Redesigning a nanobody against RsmD

The target is the 16S rRNA (guanine(966)-N(2))-methyltransferase RsmD from an uncultured Campylobacter species.

Target sequence: MKLFASINNGKFKGKKLLLPNLNTTRSTKSIVRDCVFNTLQNEIKNCVFIECFGGSALMAISALSNYAKQAYAIELDKKAYEIANKNALSINDGNIKILHGDCFLILPTLLESKEENLILYLDPPFDLRKGFDDIYEKIYNFLASINTNNIKGFVLEHYSKHKSPNKINTFNKVKFKNFGKTSLSFYFS

Starting nanobody, numbered sequentially: QVQLVESGGGLVQAGGSLRLSCAASGYTSGIFAMGWYRQAPGKERELVAGIYIVRGRTYYADSVKGRFTISRDNAKNTVYLQMNSLKPEDTAVYYCAAELYSSRSFDYWGQGTQVTVSS

Predicted structure:
């Protein structure tokens, strides 16, 4: 069975995107997507939007639909990358790029580019590995280690029982929304 | 491309102390976490203590909690394990390990240093 999600708003409203049907991949629900872009509003316009852990590139394409200047999606899994690339091609817009690789290796190269007004979207898989090897700690340590001069803010989509920090690097958590099992934390400087 | 060099092992009487050091070199900017594993004869390796390099949070196995302290000196790319109130059960080869941001586990290991606690 093929799974689809529709773009809710903007220049690609109504476009259906194919979703990966993988055990480790999930799609962002329509209500969560609406919250992200309603919260970001004017900040999304003319930004460079980077979807880490990209899946189908649903968030990256949605950002472009809401008038981001440029969108990227970074996806490690080859099958999910291929789906994301098909979705990006179906949009027929030169302002989206799908990158196959590890977000922790690729994101620094994007941050060192001349791009400005970056907004990061981080939706790691709900990997319930216990103990020391926690994906959220890896993300927090990574974000704490980078230069943030060209980054306007970031959004973390996370498991609701996970308590996101109030401050990471130069960014403060300015908004939190709970949707049941999934929550959003918004960080701006 | 990360190298880890341990030091500080040796023989000590029960109740005594030792301080292990692990110096990292090479691609150290990619290191997310470092830790100490130990392996006693006939046993599997177990994570004893760990530390996140940037945020500094620590982990301890229950068997060493309150007796061992892990710390870091980021300027020297070195992690320490202060082992106090040592028991014969702490006798093992101690291995330093590192995990990169791009790794899914601790993929880099030192050669190990012997700690022997006599009764």
């Amino acid at each position: 069975m093929k799974l689809f999600a529709s773009i809710n708003n903007g220049k690609f409203k109504g476009k259906k995107l194919l979703l990966p049907n993988l055990n480790t991949t999930r799609s962002t629900k329509s209500i969560v997507r609406d919250c992200v872009f309603n919260t970001l509003q004017n900040e999304i316009k003319n930004c460079v939007f980077i979807e880490c852990f990209g899946g189908s590139a649903l968030m990256a394409i949605s950002a472009l639909s809401n008038y981001a200047k440029q969108a990227y999606a970074i996806e490690l899994d080859k099958k999910a990358y291929e789906i994301a690339n098909k979705n990006a091609l179906s949009i027929n817009d030169g302002n989206i790029k799908i990158l196959h690789g590890d977000c922790f290796l690729i994101l620094p190269t994007l941050l060192e580019s001349k791009e400005e007004n970056l907004i990061l979207y981080l939706d790691p898989p709900f990997d319930l590995r216990k103990g020391f090897d926690d994906i959220y700690e890896k993300i927090y340590n990574f974000l704490a280690s980078i230069n943030t001069n060209n980054i306007k803010g970031f959004v973390l989509e996370h498991y609701s029982k996970h308590k996101s920090p109030n401050k990471i690097n130069t960014f403060n958590k300015v908004k939190f929304k709970n949707f049941g099992k999934t929550s959003l934390s918004f960080y701006f400087s | 491309q990360v190298q880890l060099v341990e030091s500080g092992g040796g023989l000590v009487q029960a109740g005594g102390s030792l301080r292990l050091s692990c110096a990292a070199s090479g691609y150290t900017s990619g290191i997310f976490a470092m830790g100490w594993y130990r392996q006693a004869p006939g046993k599997e390796r177990e994570l004893v203590a760990g530390i996140y390099i940037v945020r500094g949070r620590t982990y301890y196995a229950d068997s060493v909690k309150g007796r061992f302290t892990i710390s870091r000196d980021n300027a020297k790319n070195t992690v320490y394990l202060q082992m106090n109130s040592l028991k014969p059960e702490d006798t093992a080869v101690y291995y330093c390990a590192a995990e990169l941001y791009s790794s899914r586990s601790f993929d880099y290991w030192g050669q190990g240093t012997q700690v022997t606690v006599s009764s």

Every structure and binding effect here comes from computational prediction rather than measurement.

1. What do R55G and R57Y do in the nanobody's CDR2? Result: they are predicted to weaken binding sharply, so the starting design remains the incumbent, the best so far. Both arginines form salt bridges with target E137, and R55 also lies against target Y140 and N141. The mutant has no reliable placement, plausibly because neither replacement can pair with the acid.

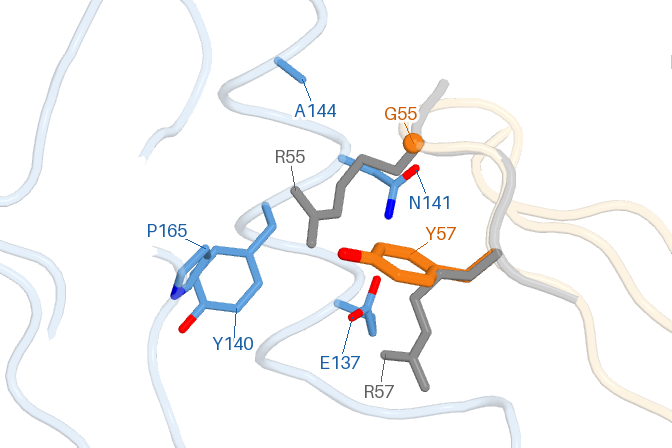
R55G and R57Y, overlaid on the earlier pose near target E137, Y140 and N141, with old side chains gray, new ones orange and target residues blue. Each close-up shows one of several predicted models, with close polar atoms joined by dashes; only those that persist from model to model count as bonds in the text.

2. How do L100M and Y101G fare in CDR3? Result: predicted binding is far weaker, with no dependable pose. L100 only grazes target K138, but Y101 rests against target F104, K138, N141 and F142. Losing that ring is the likelier cause.

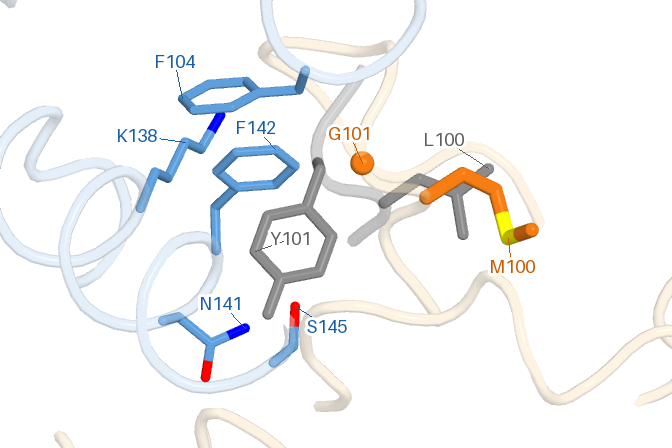
Y101G and L100M beside target F104, K138, N141 and F142.

3. What about I53Y and R57N in CDR2, with S102I and R104E in CDR3? Result: the set is predicted to weaken binding greatly, leaving no credible complex. Binder I53 and S102 touch target N141 and L105, respectively. Removing R57's salt bridge may matter, as may placing an acid at binder position 104, near target D127.

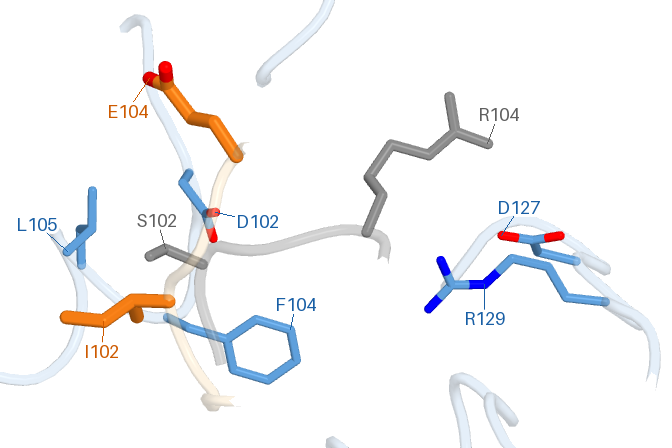
S102I and R104E near target D102, L105, D127 and R129.

4. Can R55H pair with R104D? Result: binding is predicted to weaken steeply, and the pose becomes uncertain. Histidine is short and mostly neutral, a doubtful substitute in R55's salt bridge to target E137. Binder R104, which makes a backbone hydrogen bond with target R129, reverses its charge too, so the blame cannot be assigned.

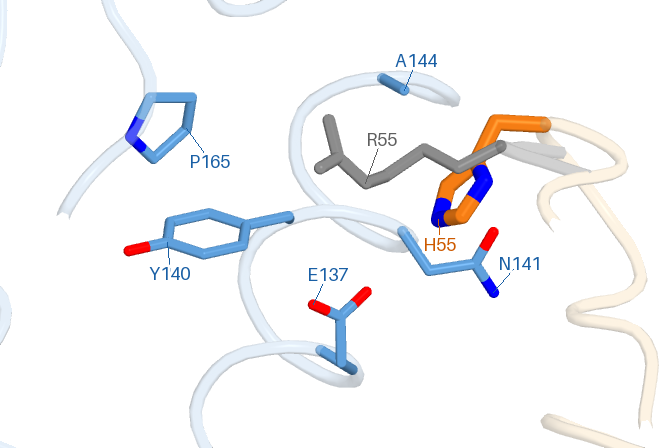
R55H beside target E137, Y140 and N141.

5. What happens with F32V in CDR1 and R55K? Result: the prediction is much weaker binding, without a settled pose. Valine has less surface than F32 to lay against target E137, K138 and N141. Lysine keeps R55's charge but lacks its flat guanidinium group. Either change could be responsible.

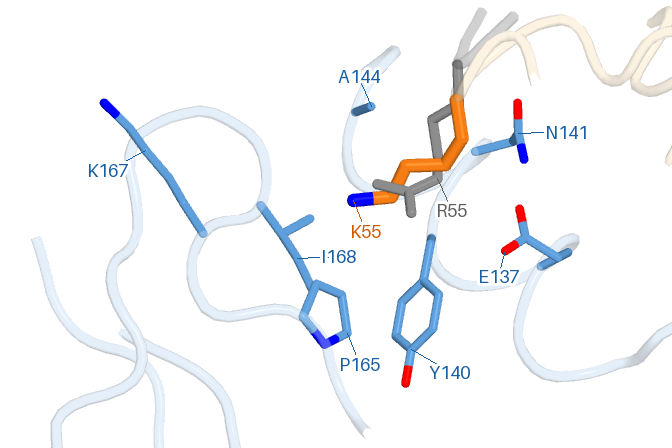
R55K overlaid on the earlier pose, near target E137, Y140 and N141.

6. Does glutamine suit the interface, as F32Q and Y101Q? Result: the pair is predicted to weaken binding severely, and no convincing pose emerges. Both original rings flank target K138 and N141, and flexible amides probably cannot replace their broad packing surfaces.

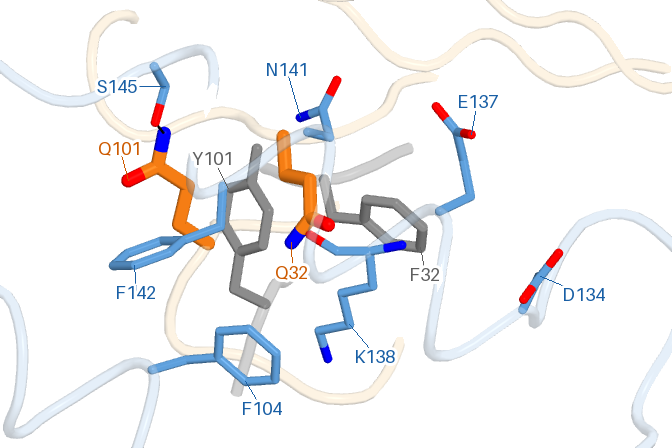
Y101Q and F32Q around target F104, K138, N141 and F142.

7. What do F32H and A33V do to CDR1? Result: predicted binding is about the same, and the incumbent stays. H32 still leans on target K138 and makes a backbone hydrogen bond with target N141, while V33 loses alanine's contact with target F132. Binder E99 loses its salt bridge to K138, but binder Y101 gains a hydrogen bond to N141, so the changes may offset each other.

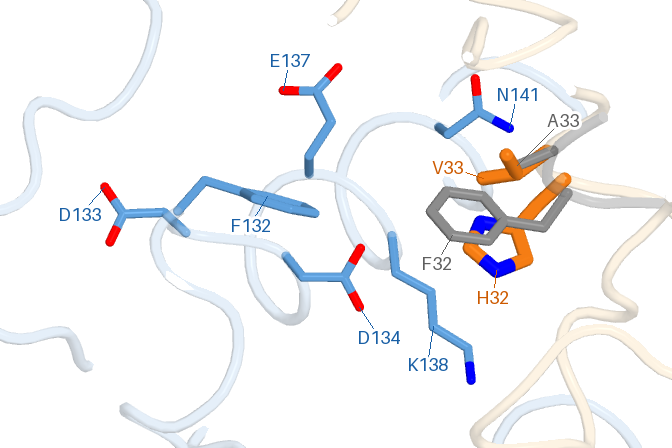
F32H and A33V near target F132, K138 and N141.

8. How about V54S in CDR2 with Y101F? Result: this mutant is predicted to strengthen binding and becomes the incumbent. V54 rested on target A144 and S145; serine keeps A144 and adds a hydrogen bond to target N141's backbone. F101 gives up tyrosine's bond to that backbone but retains the ring's packing and reaches S145. The hydroxyl thus seems dispensable, though neither substitution is tested alone.

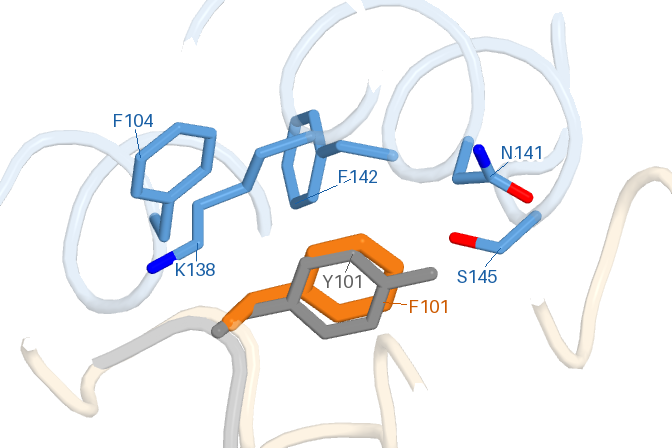
Y101F among target F104, K138, N141, F142 and S145.

9. What follows from I51P, Y52L and R55Y in CDR2, plus F101H? Result: a large predicted loss of binding, with no trustworthy pose. Leucine cannot make Y52's hydrogen bond to target F132's backbone, and tyrosine removes R55's charge. Proline may distort the strand, while histidine brings polarity beside target F104 and F142.

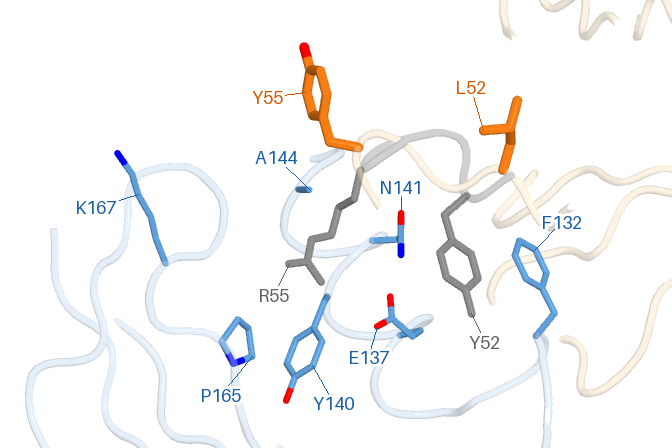
R55Y and Y52L overlaid on the earlier pose, near target F132, E137 and Y140.

10. What about A33R and M34T in CDR1, with Y52T and R57K in CDR2? Result: together they are predicted to strengthen binding, and all four carry forward. R33 keeps alanine's contact with target F132, bonds to its backbone and forms a salt bridge with target D133. T52 gives up tyrosine's contacts with target F132 and E137 but hydrogen-bonds to target N141. K57 touches E137 without the former salt bridge, and T34 makes no lasting contact. The new polar bonds may explain the gain.

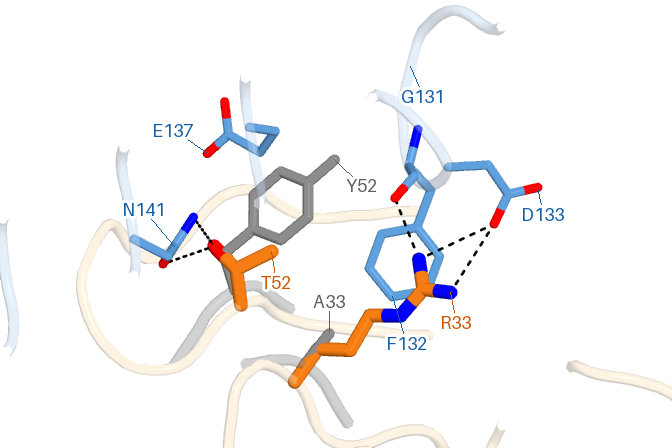
Y52T and A33R near target F132, D133, E137 and N141.

11. How do F32S and L100D fare? Result: they are predicted to weaken binding drastically, and the nanobody finds no clear placement. Serine removes the ring lying across target E137, K138 and N141. Aspartate adds charge where leucine only brushed K138, which might also disturb CDR3.

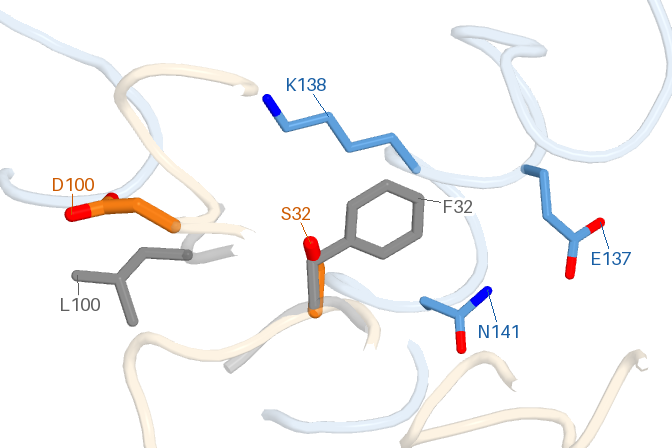
F32S and L100D overlaid on the earlier pose, beside target E137, K138 and N141.

12. What do the nonpolar substitutions R33L and S54V do? Result: predicted binding is essentially unchanged, so the incumbent stands. L33 keeps contact with target F132 but loses arginine's polar bonds. V54 drops one hydrogen bond to target N141 and picks up target S145. Neither arginine nor serine appears essential here.

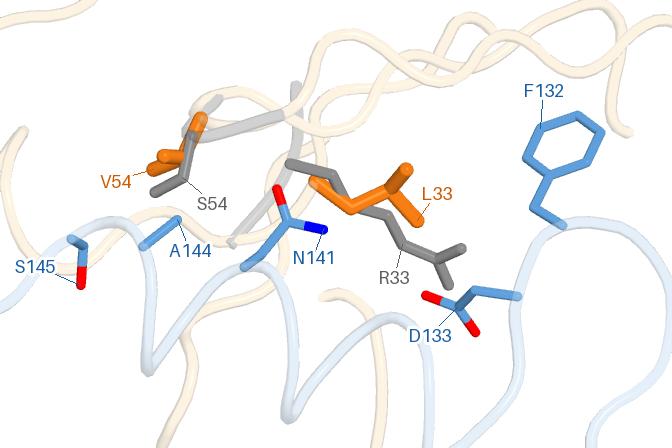
S54V and R33L near target F132, D133, N141 and S145.

13. What comes of G50I in CDR2 and L100T? Result: the pair is predicted to strengthen binding, giving a new incumbent. Position 50 has no stable target contact before or after, and position 100 still only skims target K138. Binder S102 exchanges packing on target L105 for a hydrogen bond to target D102. The substituted residues' contacts do not explain the gain, which may be indirect.

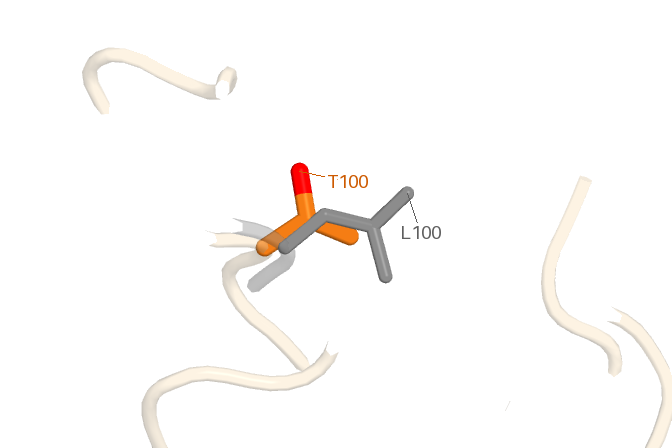
L100T, with no target residue close enough to be drawn.

14. What if I50G and T52Y restore two starting residues? Result: binding is predicted to weaken. Position 50 remains out of contact, while Y52 leans on target E137 and loses threonine's hydrogen bond and packing with target N141, a plausible cost.

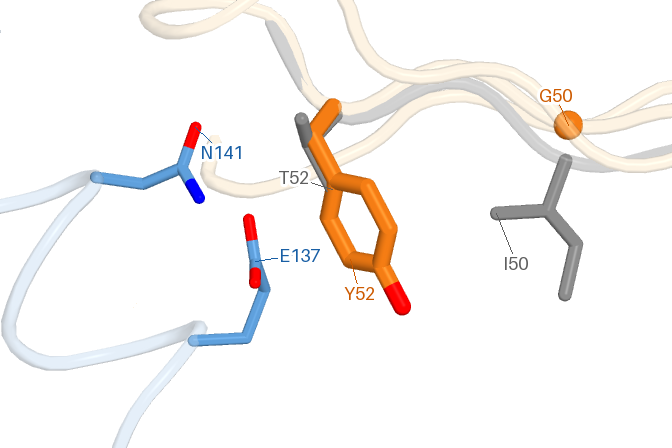
T52Y and I50G near target E137 and N141.

15. And T52Y with S54V? Result: this combination is predicted to weaken binding greatly. Y52 bonds to target F132's backbone instead of target N141, and V54 also drops a bond to N141. Binder F32 loses contact with target E137 and N141, and binder R33 switches its salt bridge from target D134 to D133. Since valine was tolerated in mutant 12, the combined loss around N141 may be what matters.

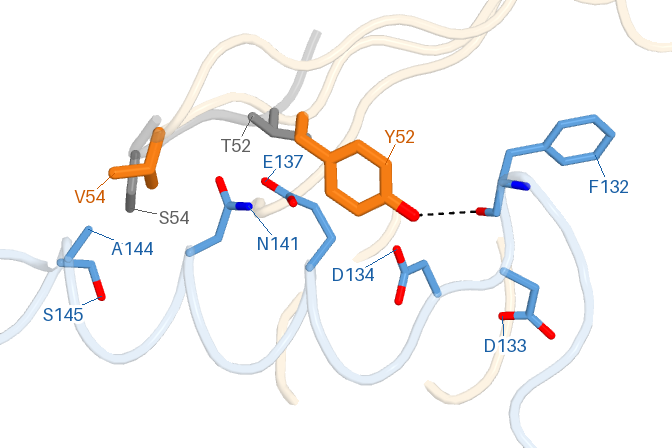
S54V and T52Y near target F132, E137, N141 and A144.

16. How does T52Y behave with E99D in CDR3? Result: predicted binding weakens. The pose shifts, and Y52 bonds to the backbones of target F132 and D134 rather than to target N141. Binder S54 also loses a bond to N141. D99, presumably too short, no longer makes glutamate's salt bridge with target K138.

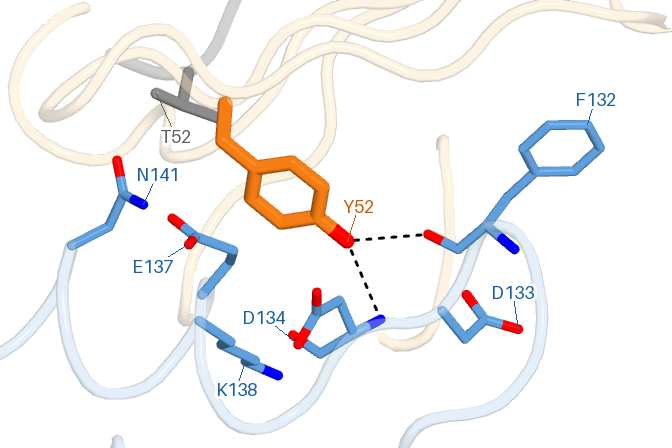
T52Y near target F132, D134, E137 and N141.

17. What about T52Y with S102G? Result: the mutant is predicted to weaken binding. Glycine loses serine's hydrogen bond to target D102. Y52 bonds to target F132's backbone, while positions 52 and 54 each lose a bond to target N141, and binder E99 loses its salt bridge. Tyrosine may fit this evolved interface less well than threonine, though it is never tested alone.

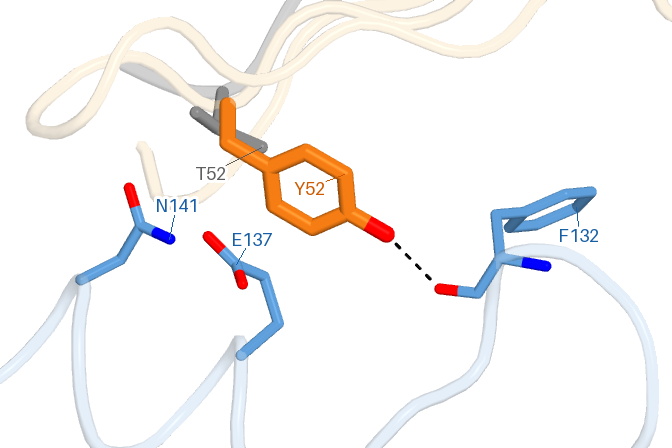
T52Y beside target F132, E137 and N141.

18. What do F32Y, S54D, T100R and F101D do together? Result: predicted binding falls sharply, with no reliable pose. Aspartate replaces the ring packed against target F104 and F142 with a charge, probably the largest cost. The substitutions at 32 and 54 also alter contacts around target N141, and R100 brings positive charge near target K138.

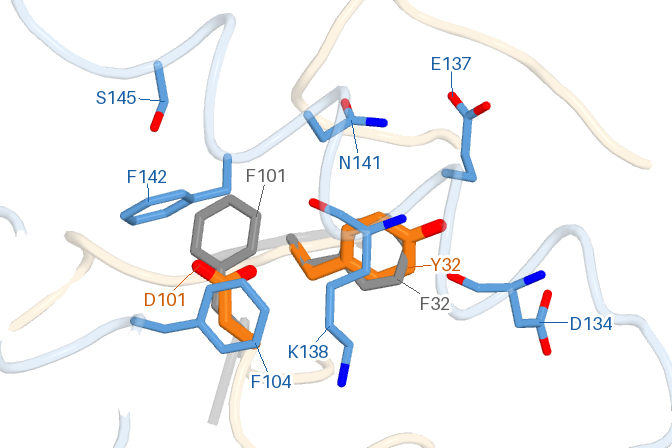
F101D and F32Y overlaid on the earlier pose, near target F104, K138, N141 and F142.

The best design is mutant 13, carrying A33R, M34T, G50I, Y52T, V54S, R57K, L100T and Y101F. It is predicted to bind far more strongly than the starting nanobody, although its modelled interface is only moderately certain.

Final sequence: QVQLVESGGGLVQAGGSLRLSCAASGYTSGIFRTGWYRQAPGKERELVAIITISRGKTYYADSVKGRFTISRDNAKNTVYLQMNSLKPEDTAVYYCAAETFSSRSFDYWGQGTQVTVSS

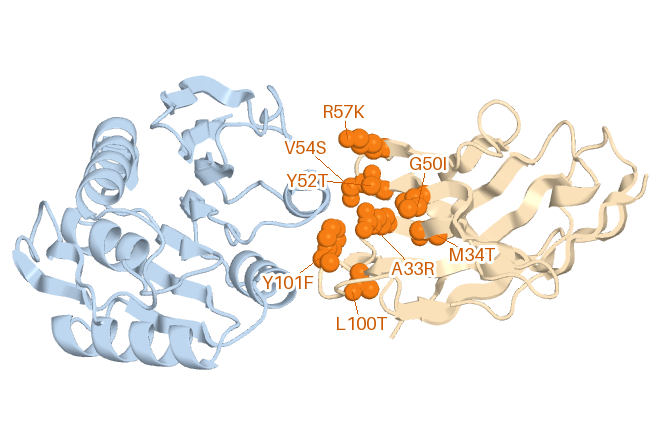
The final complex, with the target pale blue, the nanobody pale orange and side chains that differ from the start as orange spheres.

The predictions favor a binder that surrounds target N141 with rings and small polar groups. Binder position 101 suits phenylalanine or tyrosine against target F104 and F142, and position 32 suits phenylalanine, with histidine tolerated. T52 and S54 supply hydrogen bonds to N141, though valine can serve at 54.

Around that core, the favored design pairs binder R55 with target E137, E99 with target K138, and S102 with target D102. Binder R33 meets the acidic target pair D133 and D134 but appears replaceable, and K57 keeps a positive charge beside E137. I50 and T100 belong to the best design despite little or no contact.

The predictions argue against replacing R55, putting small or polar residues at 101, removing the ring at 32, or returning tyrosine to 52 in the final design. Every substitution came with others, so these preferences remain inferences from combinations.